Swapping side chains on a minibinder against a bacterial sirtuin-type domain

The target is a bacterial protein containing a deacetylase sirtuin-type domain, and the binder is a helical miniprotein of 75 residues.

Target sequence: MILNAQLNQLRGLIDESDAILVGAGAGMSIPAGIDLDDREAFKKNYPAMTQYGFEYGYQLLGYPYQDDKLRWGYLSASLMDSARLGRDETYQNLKTVLADKNHFIMTTNVDRLFYKNGFDGDKIYTPQGDSFLFQCKTPCSQDVWDALPLLEEMEQHINPETQMLTDDKYVPTCPHCGGEVYMNVRSGPFYISKHYEPQHERLNQWLTDIAGKKLLLLEIGVGFNTPGVIRAPFEHLATQIPNCTLVRINPKDAHGPEGTLSVQQGIKETLSSLVSA

Starting binder: DEEDEILVMKMIASLFMLMIKKNLEEMDGGKNSDEFKKMVKKFEKLVKEYRKASKDDKDELFEKIEKFYKKYILK

Here is the predicted structure of the unmutated complex.
């Protein structure tokens, strides 16, 4: 039961706001089934990975694989599991909360779930990238391309006893130079970011357009992996703009500067309660 | 006045976007210079002084904010 003074206060802030900027992190995606800390799900879904000593998905972020057949055998399976996710109750409840409000979405997630749940693509900023685009590792060009058909093909050629691709020919290569490819996700100096600049500029314009109006910063499920992307900038806005309030919904890390509404509760439960009037 | 308040809010929003851009560049191996960080803190201080100032002092502080923004934030 999360009906309390905090829930009433949160409803009031939403109702009174003229504009809402959402900052969403991995905690939005955990209820949808993307939980890189879930050891039981990892063992159930990728049991062959356990023979190499892996216990959960976070161990594999940035892992220095020695065999690309293992890398892409795991990545294609895990990314295709993510790609099959669609309509999600938690995302739909957020959409309902925001339905009559001028809002913009900023997310560190790379899973496309805001798009898949019908949020307006012209009002989404994904500064950390997109797991379903490929780029050249070098890079040899600024091109990015659709990974889904390639991931779908790779997934059909996994040895279930090893989690490895069955043949090197299924390992993806750059169509321009033949070199190694990465997901278009921010992970180093080779990251290609030019195609996200229009999203950045649309957020800038949106904030300029709502200047002087009552702004609610609704930060949901954002941890400390990359605090400079959402957490720190949101604190800057909240402390510099007098008609701006920060709300943090986070089961662990809900604290913020003076005046922050810190909702230290489950994200799914909180959003479900907001729609249950 | 109300127009000056709105312009200050627009400058804060622009700085917010620039801060994100600089932090993302740093993640990519770029440099987020001590000079930029000091500039952000000085801008924030000017805005706080503006918020607290009497009506007689606000016009002067707004001009300082606008000049600082144009010189150091708009390149």
């Amino acid at each position: 039961m999360i009906l309390n003074a905090q829930l009433n206060q949160l409803r009031g802030l939403i109702d009174e706001s003229d504009a809402i900027l959402v900052g969403a992190g991995a905690g939005m995606s955990i209820p949808a089934g993307i939980d890189l800390d879930d050891r039981e799900a990892f063992k159930k879904n990728y049991p062959a990975m356990t023979q190499y000593g892996f216990e959960y998905g976070y161990q594999l972020l940035g892992y220095p694989y020695q065999d690309d057949k293992l890398r892409w055998g795991y990545l294609s399976a895990s990314l295709m599991d993510s790609a099959r996710l669609g309509r999600d109750e938690t995302y739909q409840n957020l959409k309902t909360v925001l339905a009559d409000k001028n809002h913009f979405i900023m997310t560190t997630n790379v899973d496309r779930l805001f798009y898949k749940n019908g949020f307006d693509g012209d009002k989404i900023y994904t500064p950390q990238g997109d797991s379903f685009l490929f780029q050249c590792k070098t890079p040899c060009s600024q091109d990015v391309w659709d990974a889904l058909p390639l991931l779908e093909e790779m997934e059909q050629h996994i040895n279930p006893e090893t989690q490895m691709l069955t043949d090197d020919k299924y390992v993806p290569t750059c169509p321009h130079c033949g070199g190694e490819v990465y997901m278009n996700v921010r992970s180093g100096p080779f990251y290609i970011s030019k195609h996200y600049e229009p999203q950045h500029e649309r957020l800038n314009q949106w904030l300029t357009d709502i200047a002087g109006k009552k702004l609610l910063l609704l930060e949901i499920g954002v941890g400390f992996n990359t605090p400079g992307v959402i957490r720190a900038p949101f604190e800057h806005l909240a402390t510099q703009i007098p008609n701006c309030t920060l709300v943090r919904i986070n089961p662990k890390d809900a604290h913020g500067p003076e005046g922050t509404l810190s909702v230290q509760q489950g994200i799914k439960e909180t959003l479900s309660s907001l729609v249950s009037a | 006045d109300e127009e000056d308040e709105i312009l200050v809010m627009k400058m804060i929003a622009s700085l917010f976007m620039l801060m994100i851009k600089k932090n993302l560049e740093e993640m990519d191996g770029g440099k987020n210079s001590d000079e930029f960080k000091k500039m952000v803190k000085k801008f924030e201080k000017l805005v706080k002084e503006y918020r607290k100032a009497s009506k007689d002092d606000k016009d002067e502080l707004f001009e300082k904010i606008e000049k600082f923004y144009k010189k150091y934030i708009l390149k």

The site lies mainly along two helical stretches of the target, H200 to T208 and G228 to Q240, together with nearby loops and the strand residues L21 and M106. It combines hydrophobic side chains such as L207, F234 and L237 with polar ones such as R186, H200, H236 and Q240. The binder's first helix runs along this surface from M9 to D28, while its second helix reaches the target through E44 and R51. All structures and outcomes here are computational predictions, not measurements.

The first design carries K21D, on the binder's first helix, and outperforms the start in silico. The lysine only grazes the target's H200, whereas the aspartate rests against it and forms a hydrogen bond. Binder M17 gives up its backbone hydrogen bond to that histidine, and binder I12 picks up one to the target's H236. A short hydrogen bond acceptor plausibly suits H200 better than a long, positive side chain. K21D is carried forward.

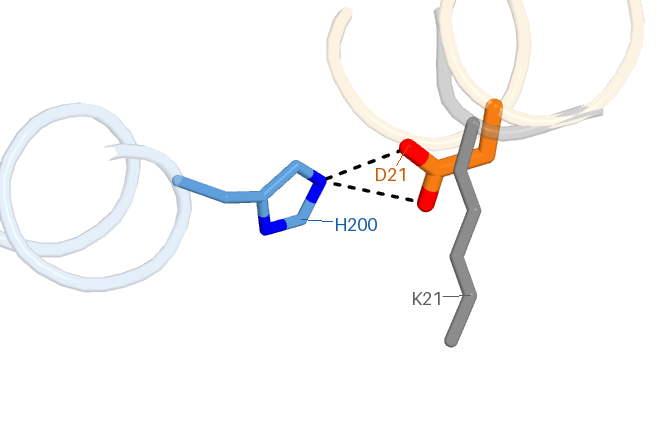
K21D beside target H200, with the old side chain in gray, the new one in orange and target residues in blue. Throughout, dashed lines are the polar contacts of just the one model drawn; a bond that most other predictions lack is treated as absent in the text.

R51K, on the second helix, comes out about level with the best design so far. Arginine hydrogen bonds to the backbone of the target's Q240 and leans on P242. Lysine loses the proline contact but bonds to the backbone of both T239 and Q240, which looks like an even trade. Arginine stays.

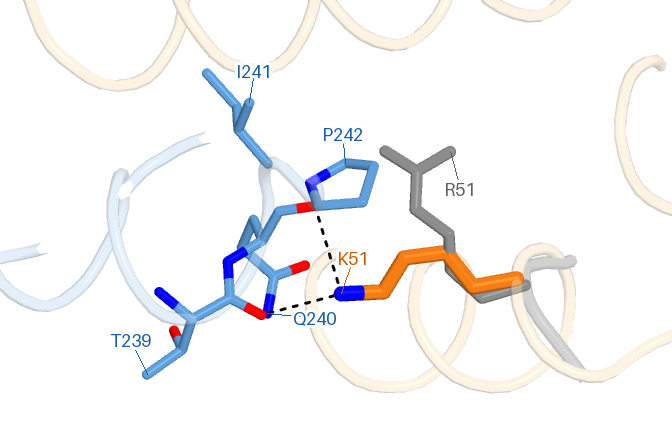
R51K with target T239, Q240, I241 and P242.

With F16E + D28L, the design underperforms the best so far by a wide margin in silico. No reliable pose emerges, so only the old contacts can guide us. Binder F16 sits in a hydrophobic pocket made of the target's L21, L207, P233, F234 and L237, and binder D28 forms a salt bridge with target R186. Burying a carboxylate in that pocket should be costly, and leucine cannot form a salt bridge. Either swap could be responsible, and both are dropped.

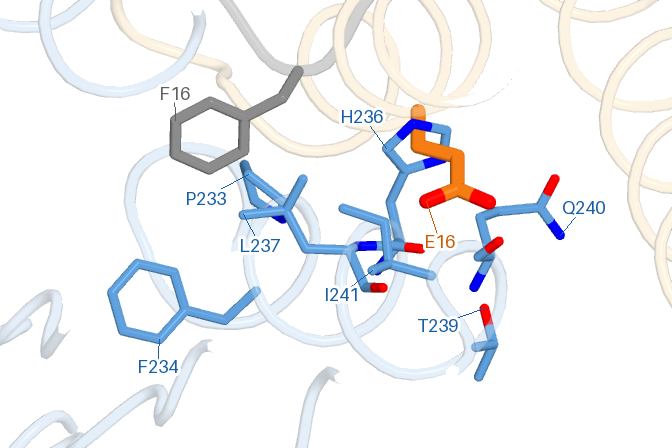
F16E laid onto the earlier design's pose, with target residues including P233, F234, H236 and L237.

M17E + E44M heavily underperforms the best design so far in silico. At binder position 17, glutamate stays against the target's H200 and N204 and adds a hydrogen bond to N204, but loses methionine's contact with L203. At 44, methionine still lies against target H236 and Q240 but lacks glutamate's hydrogen bond to H236. The pair may put charge where a hydrophobic group fits, and the reverse, though their effects cannot be separated. Neither is kept.

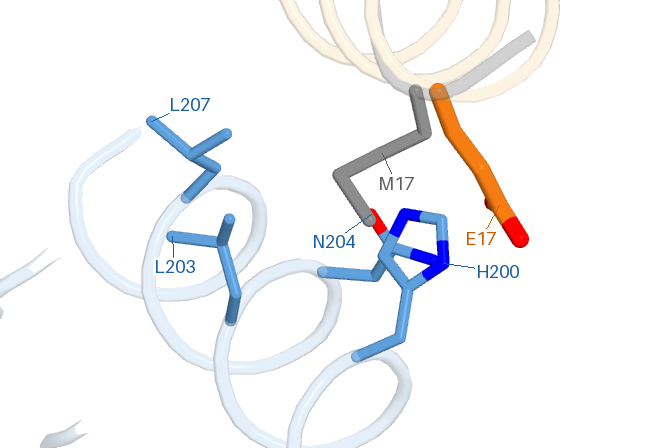
M17E among target H200, L203, N204 and L207.

Next is F16L + L24F, which underperforms the best design so far by a large amount in silico. Leucine at binder position 16 touches the target's P233, H236 and L237, but no longer reaches L21, L207 or F234. Phenylalanine at 24 keeps the contacts with target P127, R186 and V229 and adds Q128. An underfilled pocket is a likely explanation, although the bulkier ring at 24 could contribute too. The pair is discarded.

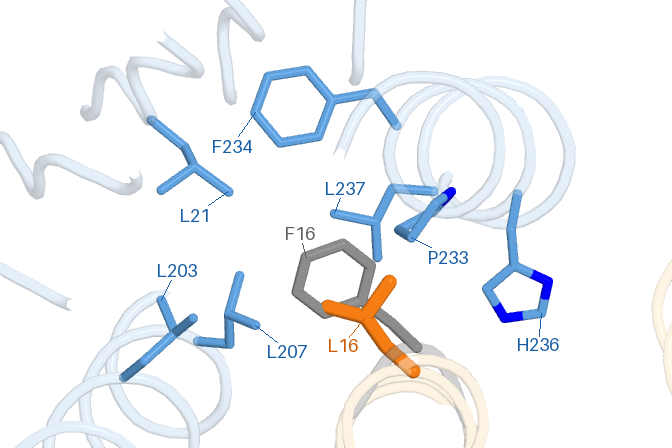
F16L with target residues including L21, L207, P233, F234 and L237.

E44Q + R51H, both on the second helix, outperforms the best design so far in silico. Glutamine keeps the hydrogen bond to the target's H236, and position 44 gains a backbone hydrogen bond with Q240. Histidine does what arginine did, bonding to the backbone of Q240 and resting on P242. Neutral polar groups may suit this edge of the site, but neither swap can be credited individually. Both join K21D in the best design so far.

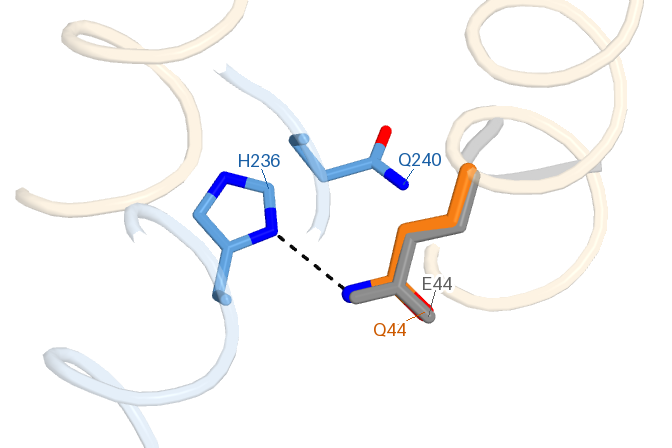
E44Q next to target H236 and Q240.

Swapping a binder loop residue, N32Y, leaves performance in silico essentially unchanged. Neither asparagine nor tyrosine makes a lasting contact with the target, so the aromatic ring apparently has nothing to work with. Binder N23 gains a hydrogen bond to the backbone of target G228 without evident benefit. The swap is not kept.

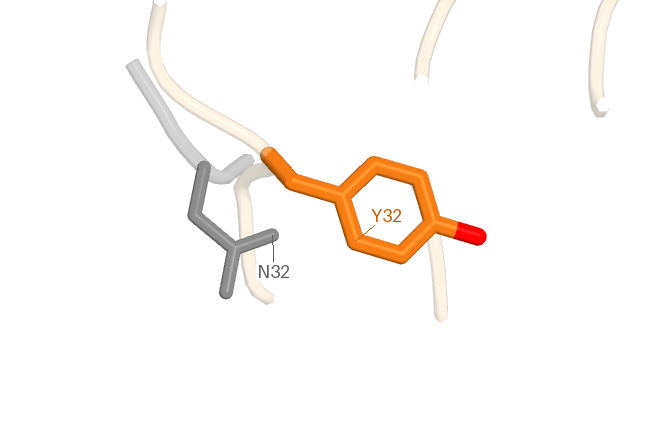
N32Y, with no target residue near enough to be drawn.

M9D + I12V roughly ties with the best design so far. Methionine at binder position 9 lies against the target's A211, I241 and P242. Aspartate retains only I241 but hydrogen bonds to the backbone of G212, while binder I6 comes into contact with A211. Valine at 12 preserves isoleucine's contacts with target H236, Q240 and I241. The gains and losses seem to cancel, and neither swap is adopted.

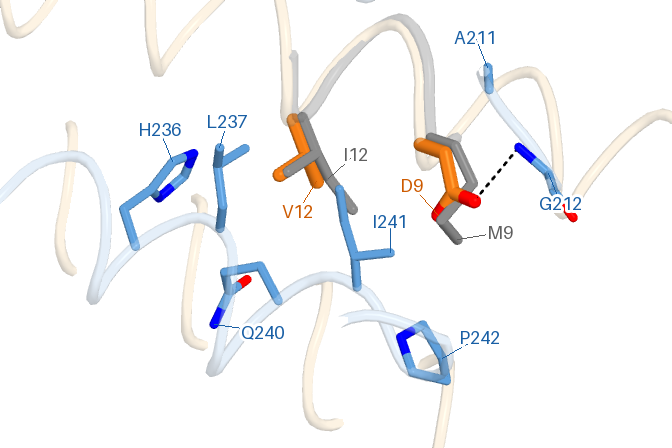
M9D and I12V with target residues including A211, G212, H236, Q240 and I241.

Combining I12V + N32Y also makes no clear difference in silico. Valine keeps the backbone hydrogen bond to the target's H236 and the packing around it, and the loop tyrosine again finds no stable partner. With so little altered at either position, a tie is understandable, and the best design so far stands.

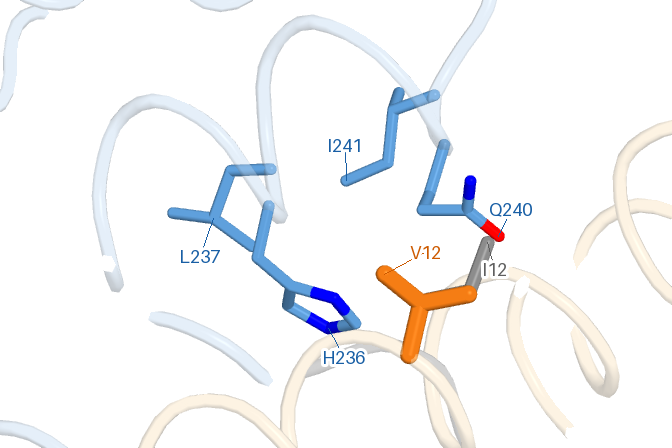
I12V with target H236, L237, Q240 and I241.

I12V alone performs on a par with the best design so far. Valine is one carbon smaller than isoleucine, yet it covers the same target residues, H236, Q240 and I241. Binder M9 slips off target A211 at no visible cost. Either branched hydrophobic residue seems adequate at 12, and isoleucine remains.

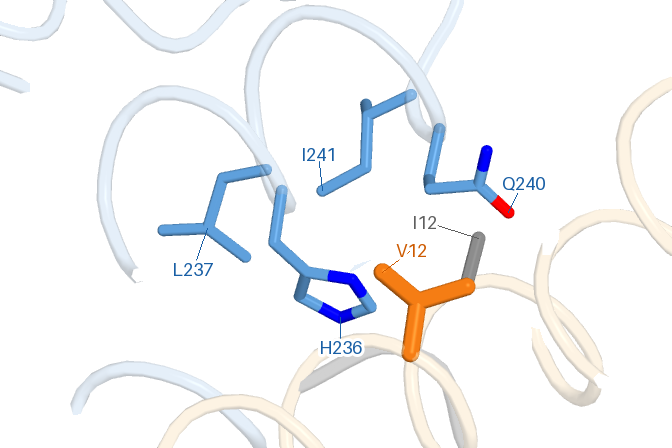
The single swap I12V beside target H236, L237, Q240 and I241.

F16I plainly underperforms the best design so far in silico. Like leucine, isoleucine touches the target's P233, H236 and L237 while losing L21, L207 and F234. Binder I12 and L15 also lose contact with H236. Because this swap comes alone, it shows that a hydrophobic residue at 16 is not automatically enough. The pocket probably needs the reach and flat surface of the ring, so phenylalanine stays.

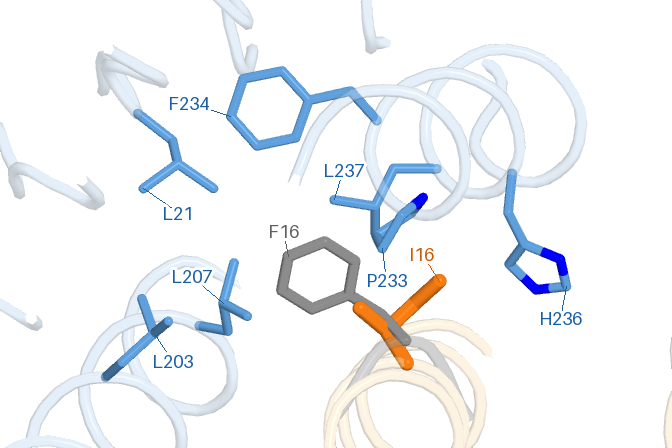
F16I with target residues including L21, L207, P233, F234 and L237.

For M9D + K48T, the result in silico is about the same as for the best design so far. Aspartate gives up the target's P242, keeps A211 and I241, and bonds to the backbone of G212. On the second helix, lysine at 48 only brushes target T239 and Q240, whereas threonine hydrogen bonds to Q240. The added bonds bring no net gain, perhaps because water competes for them at the rim of the site. The pair is set aside.

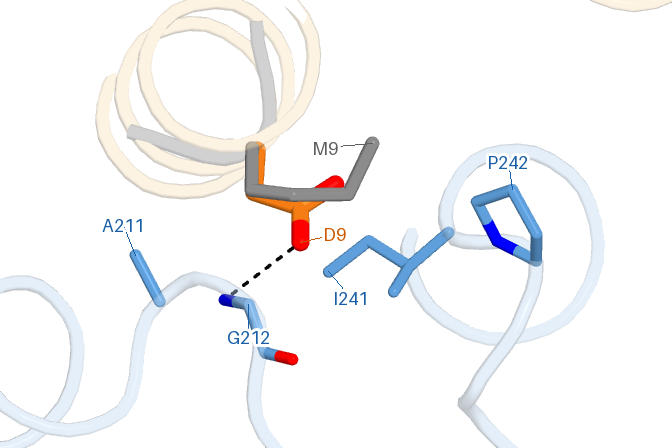
M9D with target A211, G212, I241 and P242.

On its own, M9D neither outperforms nor underperforms the best design so far in silico. Again the methionine's contact with target P242 is exchanged for a hydrogen bond to the G212 backbone, and binder I6 settles against A211. This loop appears to accept either a hydrophobic or a polar partner. Methionine is retained.

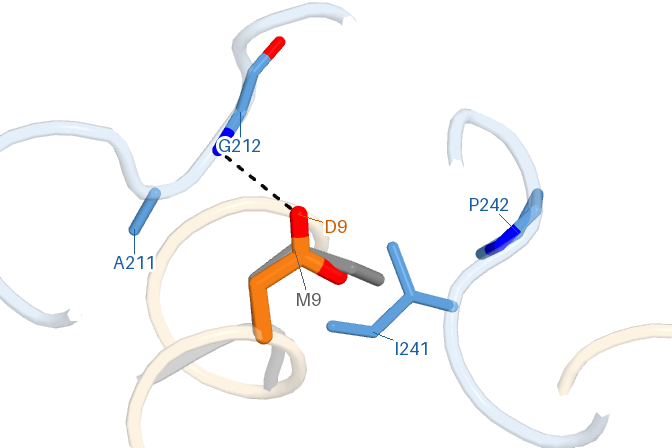
The single swap M9D near target A211, G212, I241 and P242.

The D21N + Q44A design underperforms the best so far in silico. Asparagine keeps aspartate's hydrogen bond and packing with the target's H200. Alanine, in contrast, loses glutamine's hydrogen bonds with target H236 and Q240 and scarcely reaches either, while binder I12 and L15 come away from H236. The contacts point toward position 44, but losing the charge at 21 could matter as well. Both swaps are dropped.

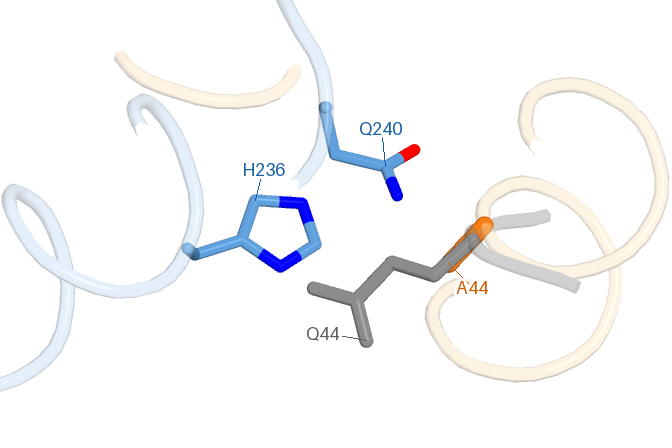
Q44A beside target H236 and Q240.

K48T by itself matches the best design so far in silico, more or less. This time threonine only skims the target's Q240, much as lysine skims T239 and Q240. The hydrogen bond seen alongside M9D is absent, which suggests that it is marginal. Lysine stays.

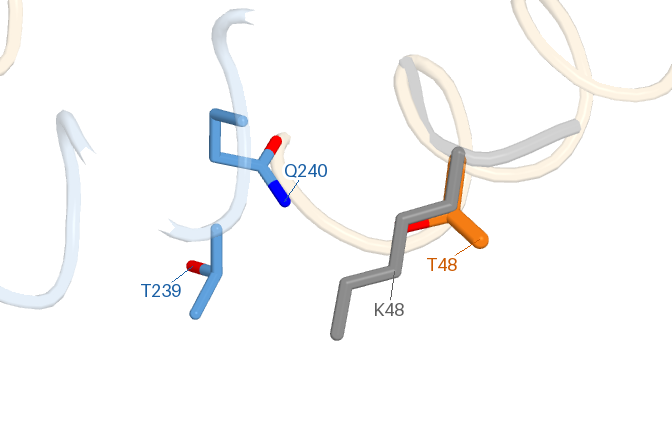
K48T near target T239 and Q240.

The best design overall is K21D + E44Q + R51H. It outperforms the start in silico, and its interface is predicted with confidence.

Final binder: DEEDEILVMKMIASLFMLMIDKNLEEMDGGKNSDEFKKMVKKFQKLVKEYHKASKDDKDELFEKIEKFYKKYILK

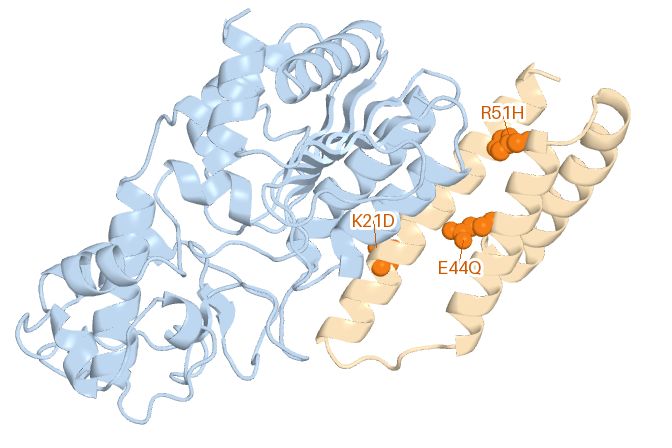
The final complex, with the target in pale blue, the binder in pale orange and the side chains changed from the start as orange spheres.

For this target, the predictions favor a helix that places phenylalanine at binder position 16, in the pocket formed by the target's L21, L207, P233, F234 and L237. Every design with a smaller aliphatic or charged residue there fares worse. They also favor aspartate over lysine at 21, facing target H200, and the pairing of Q44 and H51, whose polar side chains meet the edge around target H236, Q240 and P242.

Binder M17 against target L203, L24 against P127 and the D28 salt bridge to R186 are sensible to keep, though each is changed only together with another swap. The same caveat applies to avoiding methionine or alanine at 44, both of which lose the hydrogen bond to H236. There is more predicted freedom at binder positions 9, 12, 32 and 48, where the swaps tried make little difference. Above all, the predictions argue against emptying or charging the hydrophobic pocket, and against assuming that an extra hydrogen bond at the rim will improve a design.